# Mutational analysis of a minibinder against a Flavobacterium lipocalin-like protein

The binder covered a largely helical face of a lipocalin-like domain-containing protein from Flavobacterium, where hydrophobic side chains were bordered by charged ones. Every structure and effect reported here came from computational prediction, and none was measured.

Target sequence: MLVGLTAQAQSKEWLSKSWQIDVEAMRAVLQTRLTEDTNYANLAEGDRLLALQTALQKIEGIKVVYQADGSYTSETSKGLKKGTWKADFEAQKVTVVLEDKNQIFDIVQLTANQLVLRTDKGMLLYFKPLS

Starting binder (63 residues): QVSPSLADLVVIALRRAFREYARAIAANPGLSSAARSRILVRLVKEEMDKAADRFLNGEDDDD

Backbone model:
């Protein structure tokens, strides 16, 4: 058995699925960042929770699909966009071509249940499987 | 070189929504609690839609 080939096949199998933004990690950060905002502090407690939930639902609706054939799909409230992807698991990079633009992501974490990408601007995107 | 995080974009959107909410409530002091909550949800949705455009299109904050 060739361990390197099995590891790359495993990484491709894990990546090749539908992903959604994992908003639970973000909730605590948002609560902390908003405690300094007077207008947030003046909201009723139920409304503070409602505002956070509403915002996180908008982000959780962001979905990306990496298909095994190299097809890529991005879905947002603005609609569906299609492109292609290519991964270099040794370099831990994914290149996505979407609407004639290239984006190169660092693969910070990839398992069956978690994908963390870093954009070329340093933004961490946390994903969980959509199933 | 400025690289905003996704959380930074959401905080900006929420702060804008809360500012507009405060203005709306001040202009309409007789609103019920339920009506105020509906206004809040609408404003959060509107600002989050704008933030999604900025996030995906790479546009800077224009306010």
């Amino acid at each position: 058995m060739l361990v390197g080939l099995t590891a790359q096949a495993q990484s491709k199998e894990w990546l090749s699925k539908s992903w959604q933004i994992d908003v639970e990690a973000m909730r605590a950060v948002l609560q902390t960042r908003l405690t300094e905002d007077t207008n947030y502090a003046n909201l009723a407690e139920g409304d503070r929770l409602l505002a956070l939930q509403t915002a996180l639902q908008k982000i959780e609706g962001i979905k990306v699909v990496y298909q095994a054939d190299g097809s890529y799909t991005s879905e947002t409230s603005k609609g569906l966009k299609k492109g292609t992807w290519k991964a270099d698991f040794e370099a831990q990079k994914v290149t996505v071509v979407l609407e004639d633009k290239n984006q190169i992501f660092d693969i910070v974490q990839l398992t069956a249940n978690q994908l963390v990408l870093r954009t070329d601007k340093g933004m961490l995107l946390y994903f969980k499987p959509l199933s | 070189q400025v690289s905003p995080s996704l959380a930074d974009l959401v905080v900006i959107a929420l702060r804008r929504a809360f500012r507009e909410y405060a203005r709306a409530i001040a202009a309409n002091p007789g609103l019920s609690s339920a009506a105020r909550s509906r206004i809040l949800v609408r404003l959060v949705k509107e600002e989050m839609d704008k933030a999604a455009d900025r996030f995906l299109n790479g546009e800077d904050d224009d306010d």

Binder helix 1 laid L6, V10, L14 and F18 against this face, and helix 2 added L40, V44 and M48. Each mutant was made from, and compared with, the best design so far, called the incumbent.

## Contacts along the two helices

Following Y21F and L40F, the target was predicted to be bound less well than by the incumbent. In binder helix 1, F21 lost the tyrosine's contact with target L43. In helix 2, F40 kept target L43, D47 and A51 and added L50, but binder S37 lost its hydrogen bond to target D47. The ring may have crowded this patch, although neither mutation was tested alone.

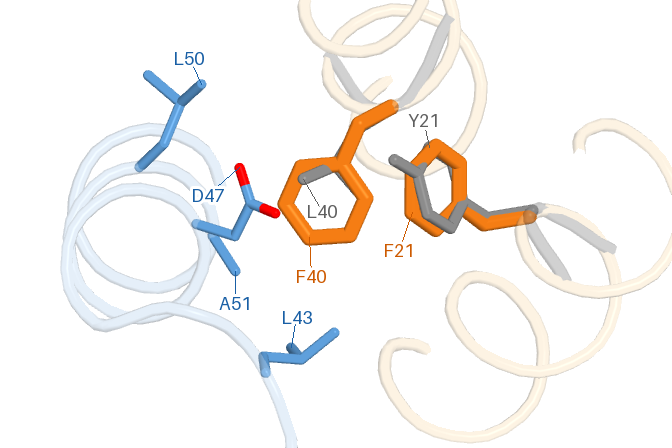
L40F and Y21F (old side chains gray, new orange) with target L43, D47, L50 and A51 (blue), the old binder overlaid on the new pose. Only one of the repeated predictions is pictured each time, with dashes for its possible hydrogen bonds; a bond that most other predictions lack is treated as absent in the text.

The L14Y/F55H mutant showed far poorer predicted binding. Y14, in helix 1, kept target L34 and A55, reached Y40 and hydrogen-bonded to the backbone of A51 and L52, while binder L40 and V44 lost target A51. H55, in helix 2, kept target M123 but lost L125. More polar rings probably suited these hydrophobic sites poorly.

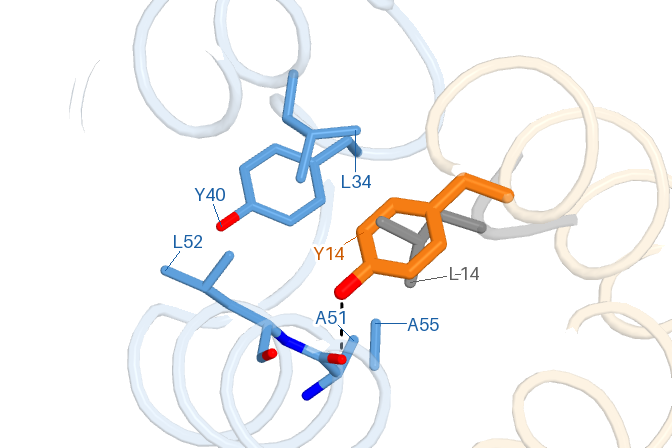
L14Y with target L34, Y40, A51, L52 and A55.

Mutant D49V was classed as affinity-preserving in the prediction. This helix 2 position exchanged a salt bridge with target K58 for packing against K78, apparently an even trade. The starting design remained the incumbent.

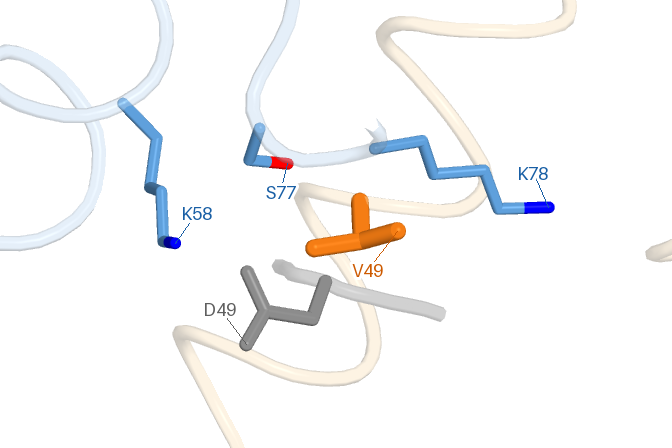
D49V with target K58, S77 and K78.

## The chain ends and adjoining helices

D60E was flagged as probably indistinguishable from the incumbent in computed affinity. D60, in the binder's C-terminal loop, had no stable partner. The longer glutamate reached target K121, and binder N57 gained a backbone hydrogen bond with target Q103. These peripheral contacts seemed to add little, and the mutation was not kept.

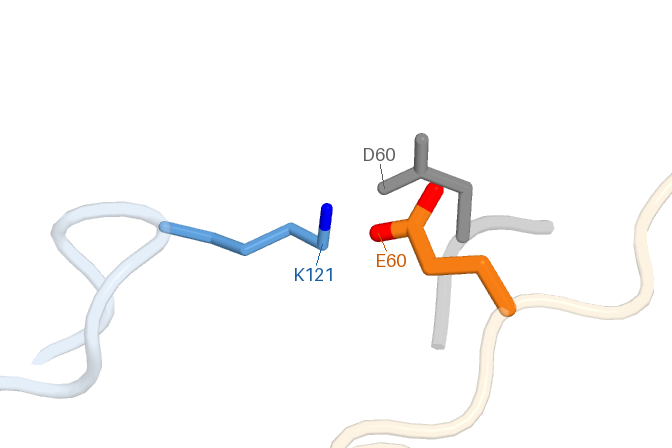
D60E with target K121, the old binder overlaid on the new pose.

Following P4K and L56A, the target was expected to be bound better, and this mutant became the incumbent. In the N-terminal loop, P4 had grazed target M123, whereas K4 grazed Q103. In helix 2, A56 gave up the leucine's contact with target T76 and made a backbone hydrogen bond with K81. The binder shifted, pairing its S3 backbone with that of target N102 and breaking the salt bridge from its D8 to target R33. The gain may have reflected this repositioning and could not be assigned to either mutation.

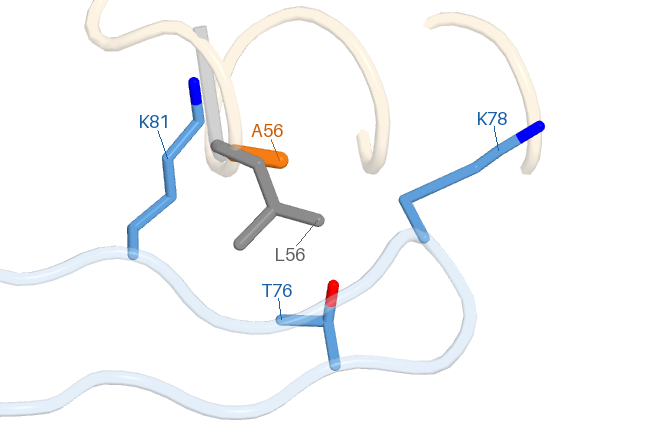
L56A with target T76, K78 and K81, the old binder overlaid on the new pose.

The D8G/F18W/M48F mutant showed much poorer modelled binding. In helix 1, G8 lost target K121 while removing a like charge near D120, and W18 kept target N39, Y40 and L43 but lost L34 and A51. In helix 2, F48 traded target A55 for I59, and the binder moved again. Glycine may have weakened the helix, or the larger rings may have fitted badly.

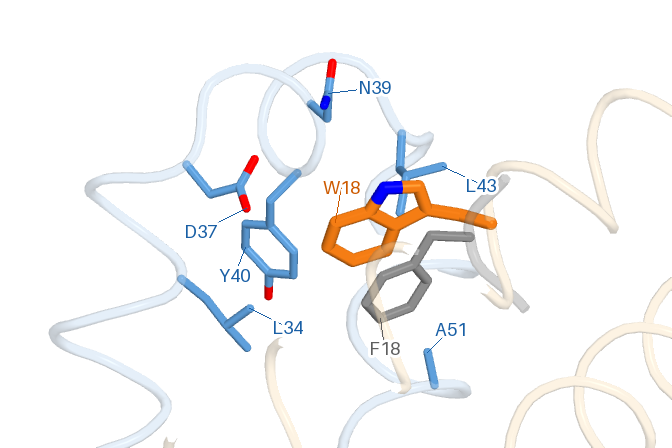
F18W with target L34, D37, N39, Y40, L43 and A51.

Mutant S3P/A7T/N57F was predicted to be affinity-enhancing, and all three mutations were carried forward. Loop residue P3, lacking an amide hydrogen, replaced the backbone bond to target N102 with packing against G122. In helix 1, position 7 moved from target M123 and L125 to M26, V29 and L30. At the end of helix 2, N57 had only brushed target E99, whereas F57 lay against Y72, L98 and Q103, plausibly a good site for an aromatic ring. The binder shifted and its D8 regained target R33, but the individual contributions remained unresolved.

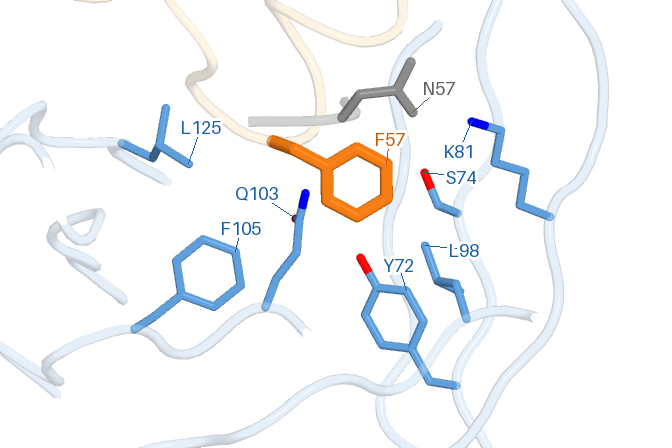
N57F with target Y72, S74, K81, L98, Q103, F105 and L125, the old binder overlaid on the new pose.

V10Y with G58Y was flagged as probably looser than the incumbent in the prediction. Y10, in helix 1, kept target I59 but exchanged L30 for M26. Loop residue G58 had skimmed target T119, M123 and L125, whereas Y58 met K81 and L98 and hydrogen-bonded to E99. Excess bulk at position 10, or lost flexibility at 58, may have outweighed the new contacts.

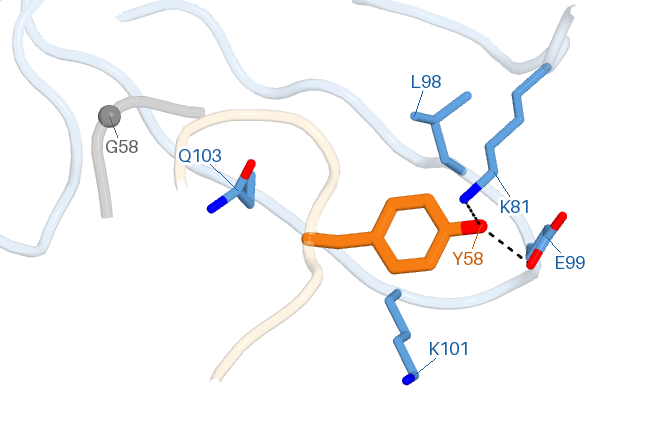
G58Y with target K81, L98, E99, K101 and Q103, the old binder overlaid on the new pose.

## Helix 2 and the target's lysines

Following A52P, the target was predicted to be bound less well. Binder A52 had rested against target T76 and K78, while proline held no stable contact, and binder V10 and M48 both lost target I59. Proline cannot donate a helical hydrogen bond and probably distorted helix 2.

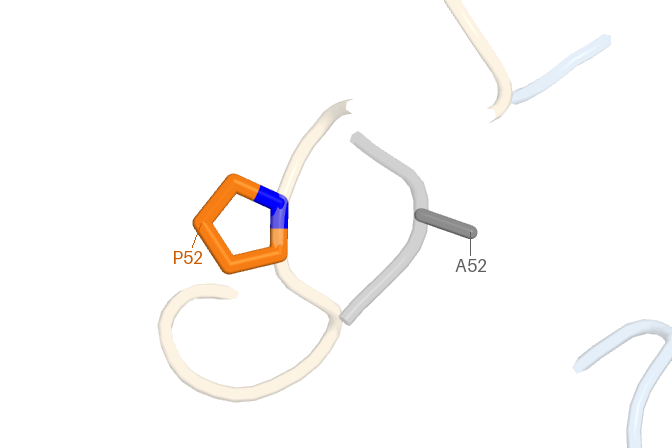
A52P, the old binder overlaid on the new pose, with no target residue near enough to draw.

The K45E mutant showed better computed binding and became the incumbent. Both side chains lay against target T54 and K58 from helix 2, and the only new contact joined binder F57 to target S74. Replacing a positive charge beside target K58 with a negative one probably helped, although no salt bridge appeared.

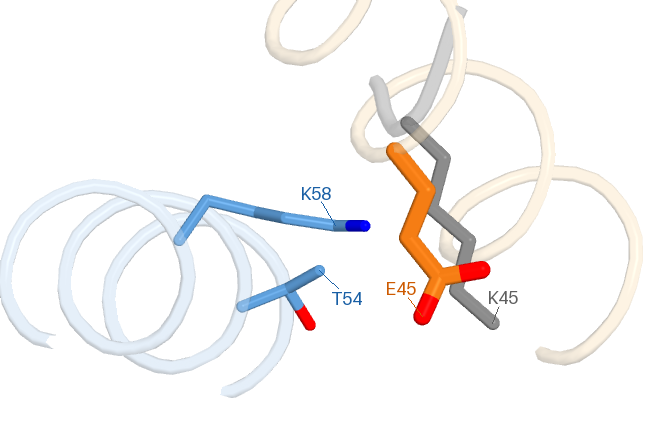
K45E with target T54 and K58.

Mutant P3R/D8E/M48L was modelled as strongly affinity-lowering. Loop residue R3 left target G122 and brought a positive charge near target R118. In helix 1, E8 failed to keep the aspartate's salt bridge with target R33. In helix 2, L48 retained target A55 and K58 but lost I59. Repulsion and poorer side-chain fit could both have contributed.

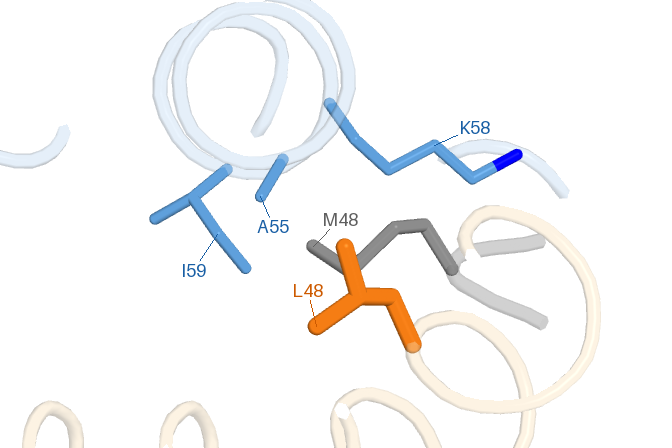
M48L with target A55, K58 and I59.

D49L was flagged as probably far looser than the incumbent in modelled binding. Binder D49 had formed a salt bridge with target K58 and a hydrogen bond with S77, and leucine made no lasting contact. D49V had been tolerated in the starting design, where the S77 bond was absent and valine found other packing, so the value of this aspartate apparently depended on its surroundings.

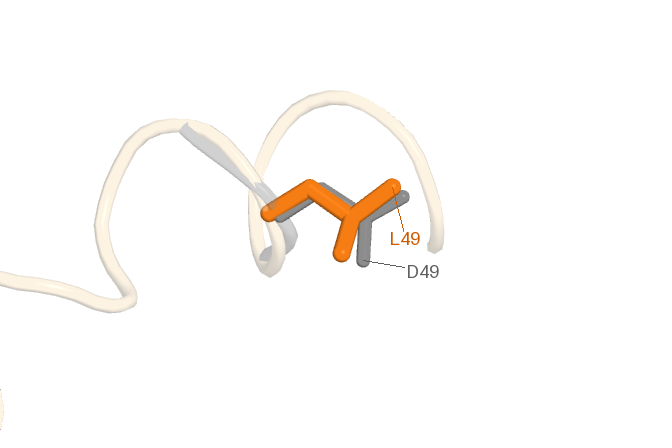
D49L, the old binder overlaid on the new pose, with no target residue near enough to draw.

Following A56W, the target was expected to be bound far less well. Near the end of helix 2, alanine had lightly touched target I62, S74, T76 and L125. Tryptophan pressed against I62 and T76, while binder A52 lost target T76 and binder L14 lost target L30. The indole probably wedged the binder out of position, consistent with the earlier gain when L56A accompanied P4K.

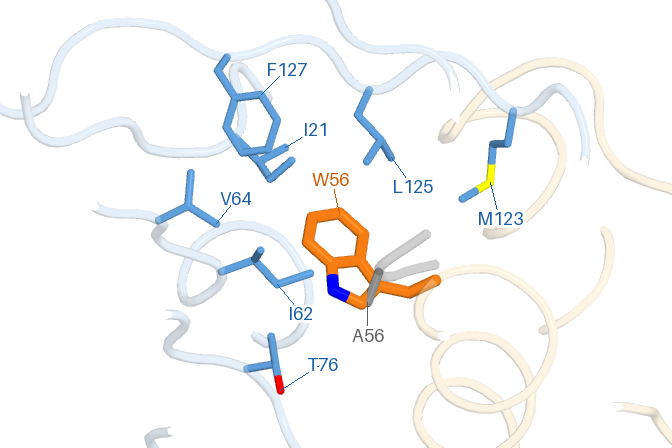
A56W with target I21, I62, V64, T76, M123, L125 and F127, the old binder overlaid on the new pose.

The R15A/D49N/A52G mutant showed far poorer predicted binding. A15, in helix 1, lost the salt bridge to target D37. In helix 2, N49 made only a hydrogen bond to target K58 and lost S77, while G52 gave up target T76 and K78. Lost charge pairing and a more flexible helix were both plausible causes.

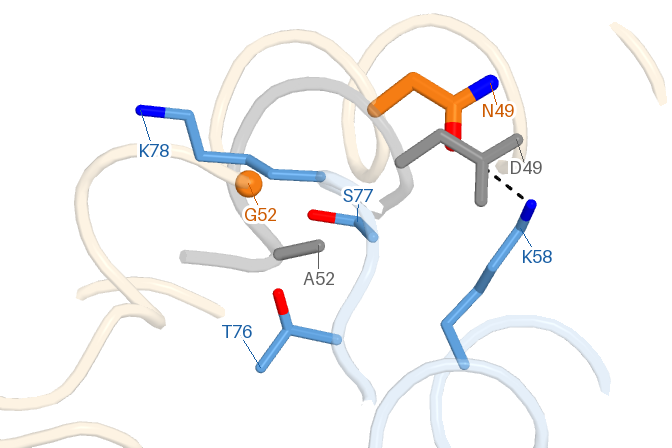
D49N and A52G with target K58, T76, S77 and K78.

## The hydrophobic face and its borders

Mutant F18L/L40M/E45V was classed as strongly affinity-lowering in the prediction. In helix 1, L18 kept target Y40 and L43 but no longer reached L34, N39 or A51. In helix 2, M40 exchanged target D47 for L50, and V45 lost target T54 and offered K58 no opposite charge. As in the mutant containing L40F, binder S37 lost its hydrogen bond to target D47. Any of these losses may have mattered.

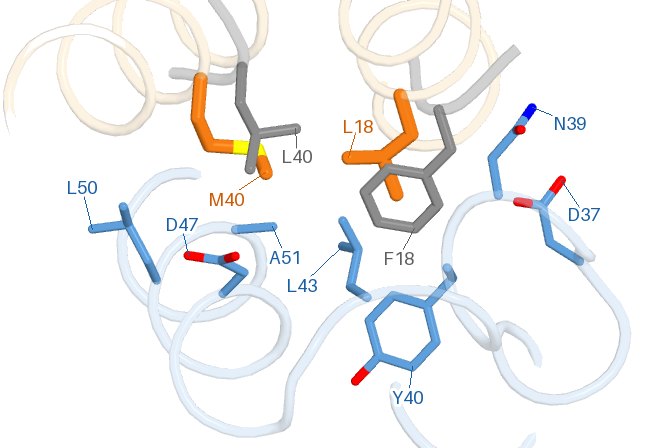
F18L and L40M with target D37, N39, Y40, L43, D47, L50 and A51.

V41L was flagged as probably equal to the incumbent in predicted affinity and was not kept. This helix 2 residue retained target L50 and added T54, but binder V44 lost target A55 and binder F57 lost target S74, perhaps cancelling the gain.

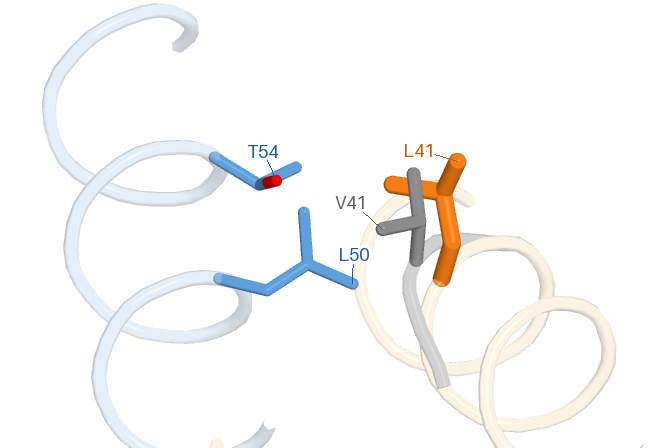
V41L with target L50 and T54.

Following P3A, D49E and D53G, the target was predicted to be bound much less well. Loop residue A3 lost target G122. In helix 2, E49 kept the salt bridge to target K58 but not the bond to S77, and G53 lost the salt bridges to target K78 and K81. Removing that acid was a plausible cause, though no mutant isolated it.

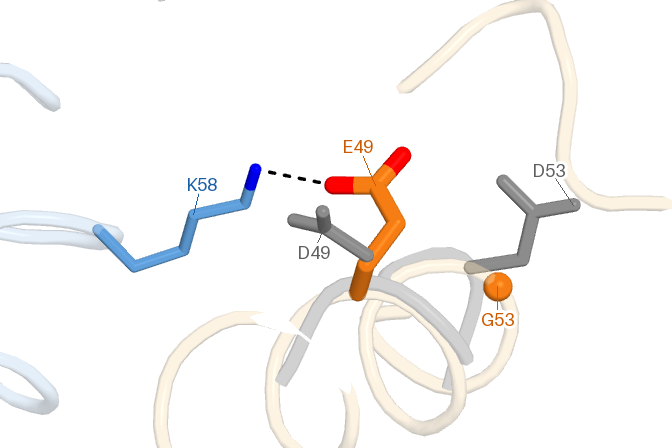
D49E and D53G with target K58, the old binder overlaid on the new pose.

## The interface as a whole

The best design was the incumbent established by K45E. It carried S3P, P4K, A7T, K45E, L56A and N57F, had a confidently modelled interface, and was predicted to bind far better than the starting design.

Final binder: QVPKSLTDLVVIALRRAFREYARAIAANPGLSSAARSRILVRLVEEEMDKAADRFAFGEDDDD

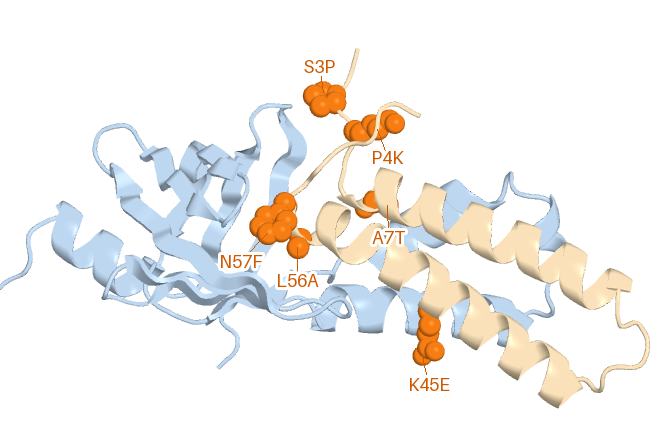
The final complex, with the target pale blue, the binder pale orange and side chains differing from the start as orange spheres.

The predictions favored a hydrophobic core of binder L6, V10, L14, L40, V44 and M48 against the target's helices, with F18 spanning target L34, Y40, L43 and A51. At the edges they favored binder P3 against target G122, T7 against target M26, V29 and L30, a small residue at position 56, and F57 against target Y72 and L98, although each of these arrived with other mutations. They also favored acidic binder residues at 45, 49 and 53 facing target K58, K78 and K81, with binder D8 and R15 paired to target R33 and D37.

The clearest changes to avoid, from single mutants, were proline at binder position 52, tryptophan at 56 and leucine at 49. Combined mutants also argued, less directly, against glycine within the helices, larger aromatic rings in the core and replacement of F18.